Side-chain replacements in a minibinder against phosphatidylethanolamine-binding protein

The binder covers a surface of phosphatidylethanolamine-binding protein made mostly of loops, where phenylalanines and prolines lie among charged side chains, with smaller contributions from strands and a helical stretch. The binder has 63 residues and meets this surface with its first and third helices. All structures here are computed, so every effect on binding is a prediction, not a measurement.

Target sequence: MNALVPDVVDEAPPKDKLKVTYAADLSVKEGNELTPLQVKDEPQVSWDTPEGEEEQLYTLLMVDPDAPSRKEPKFREILHWAVVNIPGNQLSKGQTLAEYIGSGPPEGTGLHRYIFLLYRQSQRIEETLHIDKRTREGRFNFSARTFAGKHGLGKPIAGCFYEAQYDDYVPIRNKDFAG

Starting binder sequence: DNEDDEEEKETLLRMMEEVMRRKGFSDPHIEILREMLKQMNNDEAMFFHYFTFDEFLERLRNQ

Folding the sequences together gives this model.
Amino acid sequence: MNALVPDVVDEAPPKDKLKVTYAADLSVKEGNELTPLQVKDEPQVSWDTPEGEEEQLYTLLMVDPDAPSRKEPKFREILHWAVVNIPGNQLSKGQTLAEYIGSGPPEGTGLHRYIFLLYRQSQRIEETLHIDKRTREGRFNFSARTFAGKHGLGKPIAGCFYEAQYDDYVPIRNKDFAG
Amino acid sequence: DNEDDEEEKETLLRMMEEVMRRKGFSDPHIEILREMLKQMNNDEAMFFHYFTFDEFLERLRNQ
């Protein structure tokens, strides 16, 4: 998790507190490589919550800080998924601000990090933004740090990431999004 | 704003030109890309690079 400091977070989140699993039992670890095809659809996400805190709210973010590349991240970060006001560990009952889009790194840009961050909320978040899965507008130049500061989220309580690079699925995925 | 944006667009252009050269595209093809990016702001250029560039190359090959 230190690989995320200071690019996305100021302090490395605890390991093994956020479970992210894609189809075919492909788990996100700490920098393992997955393919755009393997991560095309929304994963299962889980975390432990203290007993008796079923009403505690959480925020889940997924970002790519390596836009257009890790060496030259001029447009850091791209928002891939954002769900707020998640009660307990019931992700499906949260408010989606940005619908999931899988990895689609451009050709020739190398490996990109795809980072999941979990935050414990101190209060309900009041946002009306909703970016659907066919929409790219609003996803560029996102800042997880700025978003967390805006909503008083503090440091992430859990996180994990995988890396992905361009493959033949990327052009196929991108045809559905051409404006 | 747009003056600061030129370095960022140049980064995108350099990356896309490199891909085009590796794939054997001609200098006139690369010039088409350059002219297109001149008409874009940074958000449009980033959108193009990230989501549209592959289709652009596919269309150039089919001409």

The first design changes binder Asp43 to Met in helix 3, where the aspartate only grazes target Phe140 and Asn141. When this replacement is modeled, the complex is stabilized, and Met43 is carried forward. The methionine rests against Phe140, and binder Phe47 and Tyr50 gain contacts with target Glu137 and Pro68, respectively. A nonpolar side chain probably suits the aromatic ring better than a carboxylate does.

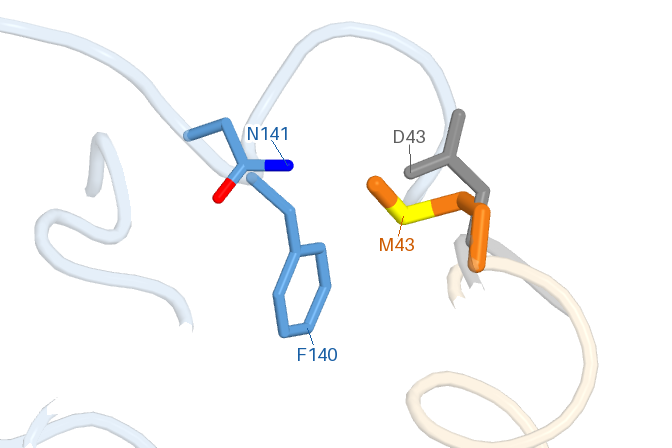
Binder Asp43 to Met beside target Phe140 and Asn141, with the old side chain gray, the new one orange and target residues blue. In every panel, a dashed line is a polar contact in that particular model; a bond that most other predictions lack is treated as absent in the text.

Binder Phe47 to Val alters a helix 3 residue lying against target Arg136, Glu137 and Phe140. The substitution reduces predicted affinity relative to the best design so far and is dropped. Valine reaches only Phe140. New hydrogen bonds from binder Tyr50 to target Asp64 and His112 apparently do not make up for the ring's broader coverage.

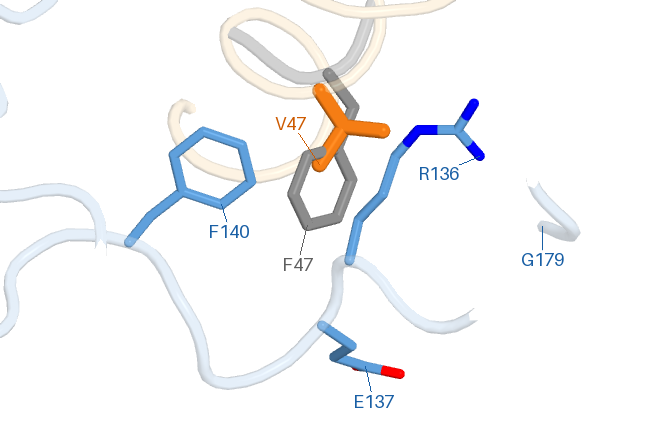
Binder Phe47 to Val, with target Arg136, Glu137 and Phe140.

The next design combines binder Lys23 to Arg in helix 1 with His49 to Phe in helix 3. The lysine forms a salt bridge with target Glu107, and the histidine touches target Pro106. With both on the binder, predicted binding is up, and both are kept. Arg23 preserves the salt bridge, while Phe49 spans target Pro68, Pro106 and Thr109. Aromatic rings pack well against prolines, which may explain the gain, but neither replacement is tested alone.

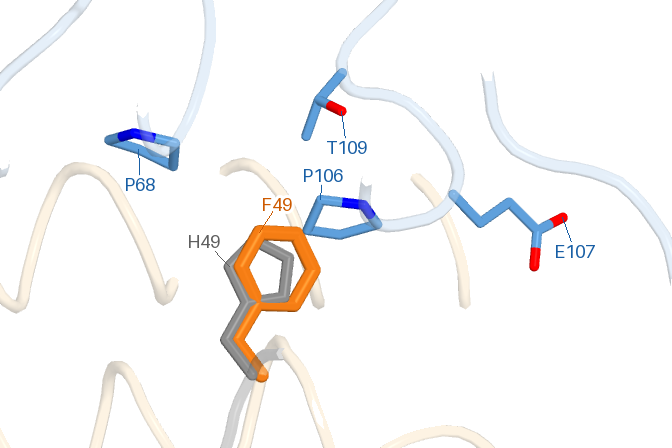
Binder His49 to Phe, with target Pro68, Pro106, Glu107 and Thr109.

Binder Val19 to Ser changes a helix 1 residue that leans on target Glu107. Incorporating it is predicted to leave affinity about the same, so Val19 stays. Serine hydrogen-bonds to Glu107, and binder Arg22 gains a salt bridge to the same glutamate. These polar contacts may only offset the lost packing and the cost of shedding water.

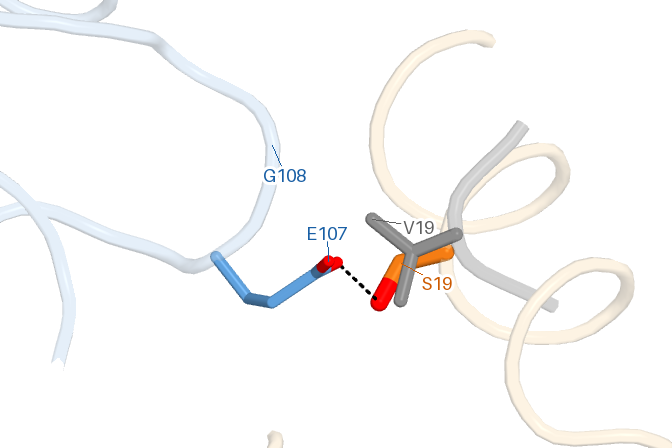
Binder Val19 to Ser, with target Glu107 and Gly108.

Binder Tyr50 to Val removes a helix 3 ring that contacts target Pro68, Ile78, Pro106 and Phe140. Introduced into this binder, it is roughly neutral for predicted binding and is not adopted. Valine retains the Phe140 contact and the position's backbone hydrogen bond to target Asn174. The contacts do not explain why losing the rest costs so little.

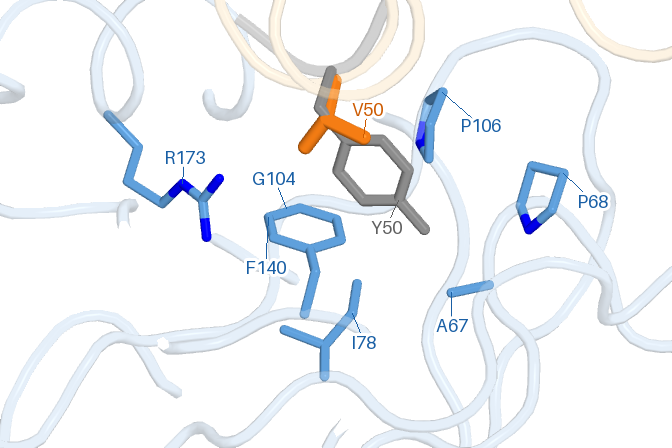
Binder Tyr50 to Val, with target Pro68, Ile78, Pro106 and Phe140.

In helix 3, binder Met46 sits among target Ala67, Pro68, Phe75 and Phe140. What is modeled here is Met46 to His, and it appears to impair binding severely, so it is discarded. Histidine only brushes Phe75, while binder Leu12 loses target Pro68 and binder Asn42 loses target Phe75. A rigid, polar ring probably fits this nonpolar patch poorly and unsettles its neighbors.

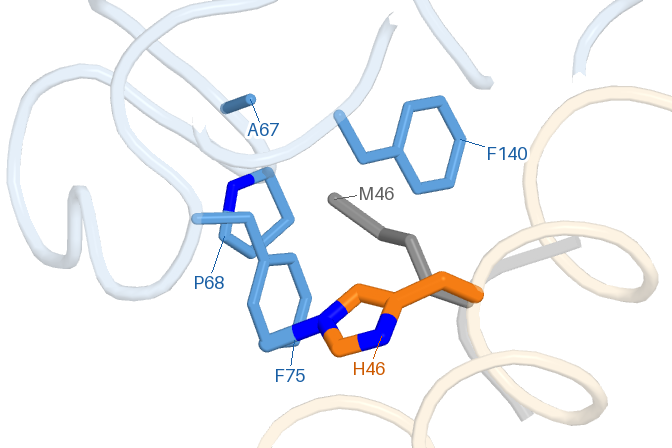
Binder Met46 to His, with target Ala67, Pro68, Phe75 and Phe140.

Binder Val19 to Arg returns to the helix 1 position against target Glu107. When this replacement is modeled, the complex is destabilized, and valine is retained. Arginine still touches Glu107 and hydrogen-bonds to its backbone, but binder Asp54 loses target Tyr166 and Pro171, and binder Met46 loses target Ala67. Accommodating the long side chain may shift helix 3.

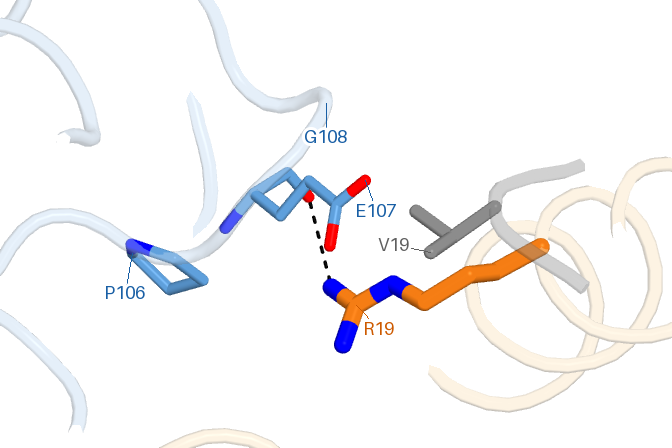
Binder Val19 to Arg, with target Pro106, Glu107 and Gly108.

Another design pairs binder Leu12 to Val in helix 1 with Phe51 to Tyr in helix 3. Leu12 touches target Pro68 and Phe75, and Phe51 touches target Arg136, Phe140, Asn174 and Phe177. The pair is about neutral with respect to predicted affinity, and neither is kept. Val12 loses Phe75, whereas Tyr51 keeps the same partners, presumably because the ring is preserved.

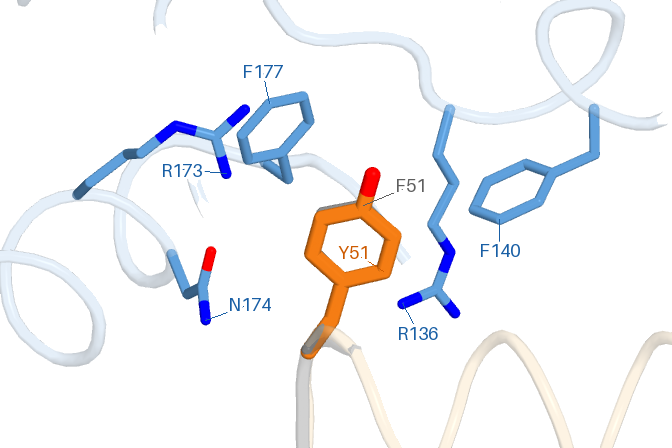
Binder Phe51 to Tyr, with target Arg136, Phe140, Asn174 and Phe177.

Binder Asn42 to Trp enlarges a helix 3 residue that meets target Phe75. With tryptophan on the binder, predicted binding is down against the best design so far, and Asn42 remains. The indole finds no partner beyond Phe75, and binder Met46 loses target Pro68, suggesting that the bulk disturbs nearby packing.

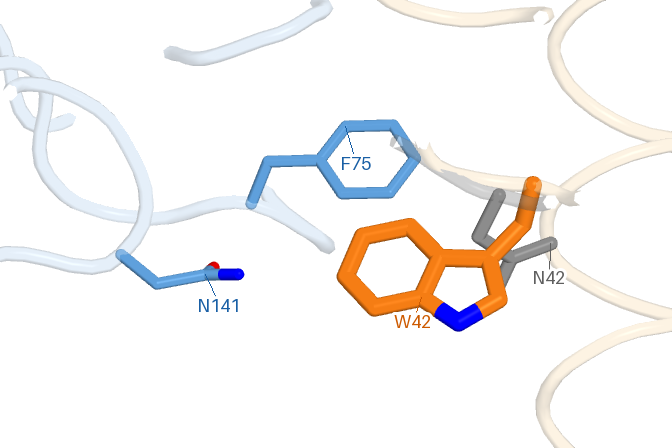
Binder Asn42 to Trp, with target Phe75 and Asn141.

Binder Phe51 to Ile removes the ring lying against target Arg136, Phe140, Asn174 and Phe177. Incorporating it is not expected to alter affinity appreciably, and Phe51 stays. Isoleucine holds Arg136 and Asn174 but loses both phenylalanines, so ring-to-ring contact seems dispensable here.

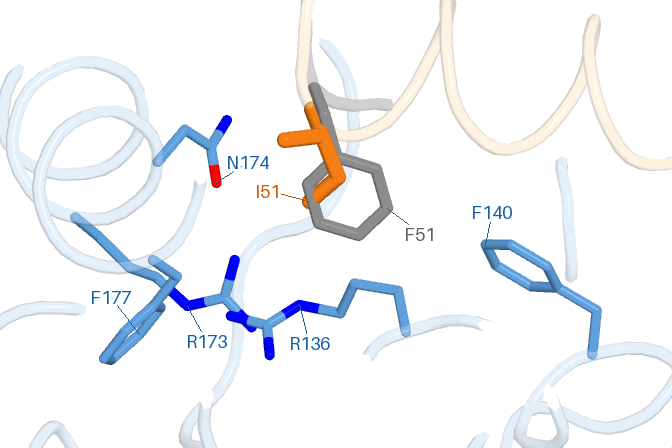
Binder Phe51 to Ile, with target Arg136, Phe140, Asn174 and Phe177.

Binder Met46 to Val shortens the side chain that reaches target Ala67, Pro68, Phe75 and Phe140. Introduced into this binder, it is an improvement for predicted binding and is carried forward. Valine touches only Phe75 and Phe140, so the contacts alone do not explain the gain. Unlike histidine it is fully nonpolar, and it may give up less freedom on binding than the flexible methionine.

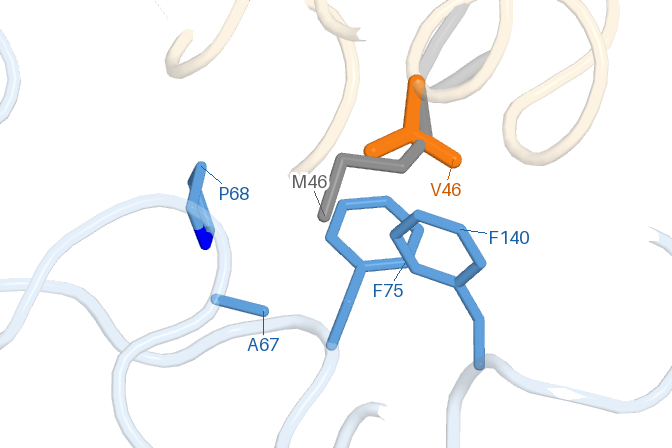
Binder Met46 to Val, with target Ala67, Pro68, Phe75 and Phe140.

Binder Asp4, in helix 1, has no persistent target contact. Binder Asp54, in helix 3, hydrogen-bonds to target Tyr166, rests against it and Pro171, and lies near the like-charged target Glu107. What is modeled is Asp4 to Glu with Asp54 to His, and the pair appears to leave binding essentially unaffected, so neither is kept. Glu4 also makes no lasting contact, and His54 retains only Pro171.

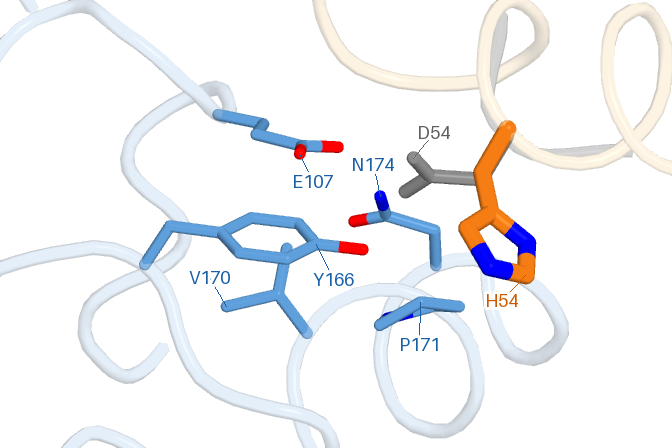
Binder Asp54 to His, with target Glu107, Tyr166 and Pro171.

Binder Phe51 to Tyr is next combined with Asp54 to His. The phenylalanine contacts target Arg136, Phe140, Asn174 and Phe177, and the aspartate contacts target Tyr166 and Pro171. When both are modeled, the complex is about as stable as before, and the best design so far stands. Tyr51 again reproduces the ring's contacts, suggesting that its hydroxyl adds little, and His54 touches only Pro171.

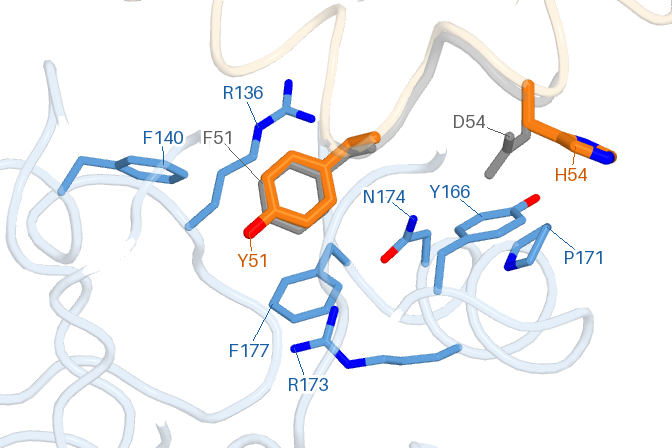
Binder Phe51 to Tyr and Asp54 to His, with target Arg136, Phe140, Tyr166, Pro171, Asn174 and Phe177.

Binder Glu8 to Trp in helix 1 comes with Asn42 to Gln in helix 3. Glu8 lies along target Lys74 and Phe75, and Asn42 also meets Phe75. Together the substitutions reduce predicted affinity and are dropped. Both new residues keep the old partners, but binder Met43 loses its contact with Phe75. Crowding around that ring, or loss of negative charge near Lys74, could be responsible, and the two effects cannot be separated.

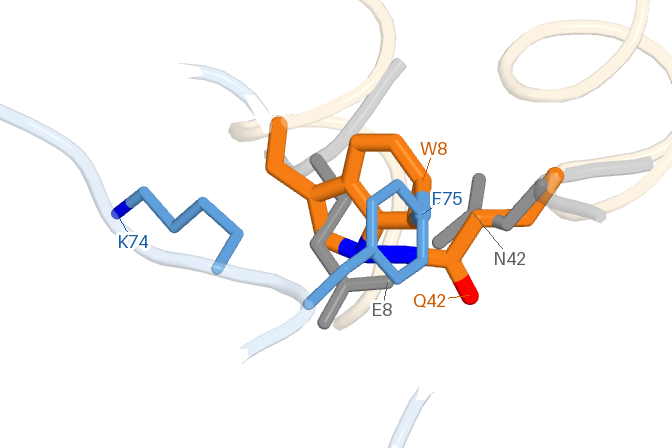
Binder Glu8 to Trp and Asn42 to Gln, with target Lys74 and Phe75.

Binder Asp54 to His is then made alone, at the position touching target Tyr166 and Pro171 near Glu107. With histidine on the binder, predicted binding is essentially flat, and Asp54 stays. Only the Pro171 contact survives. Relief of repulsion from Glu107 may balance the lost hydrogen bond and packing with Tyr166.

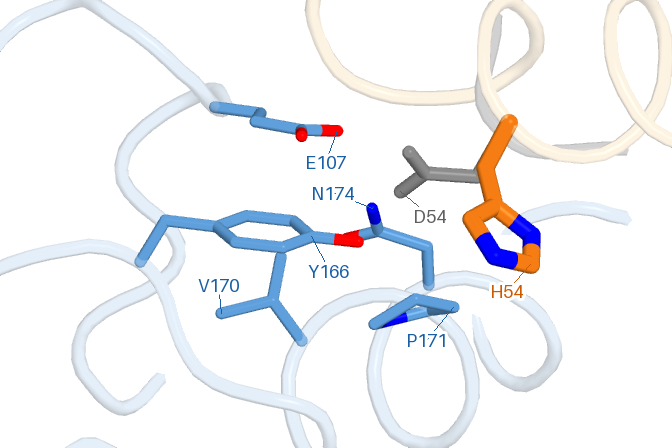
Binder Asp54 to His, with target Glu107, Tyr166, Val170, Pro171 and Asn174.

The best design overall carries Lys23 to Arg, Asp43 to Met, Met46 to Val and His49 to Phe. It is predicted to bind far better than the starting design, and its interface is modeled with confidence.

Final binder sequence: DNEDDEEEKETLLRMMEEVMRRRGFSDPHIEILREMLKQMNNMEAVFFFYFTFDEFLERLRNQ

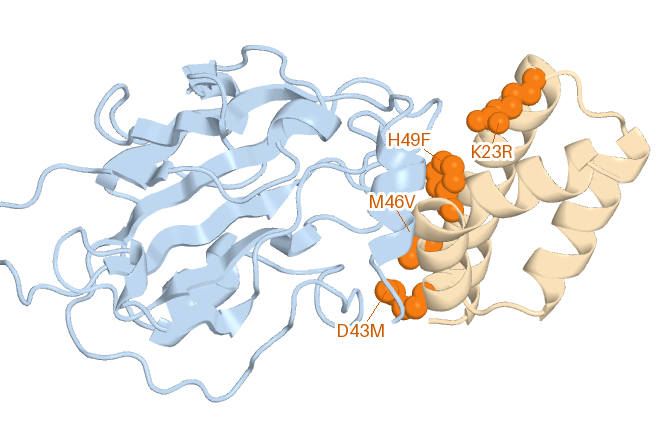
The final complex, with the target pale blue, the binder pale orange and side chains that differ from the start as orange spheres.

The predictions favor a nonpolar face on binder helix 3: Met43 and a compact Val46 against target Phe75 and Phe140, and a broad ring at position 47 across target Arg136, Glu137 and Phe140. Binder Phe49, against target Pro68 and Pro106, is favored together with Arg23. Helix 1 adds packing through Leu12 and Met15 and complements the target's charges, with binder Glu7, Arg14 and Arg23 pairing with target Lys74, Glu72 and Glu107, respectively, although these salt bridges are not tested by removal. Binder positions 50, 51 and 54 tolerate the alternatives tried without gaining from them. The predictions disfavor histidine at binder position 46 most strongly, and also valine at 47, arginine at 19, tryptophan at 42, and joint enlargement of positions 8 and 42 beside target Phe75.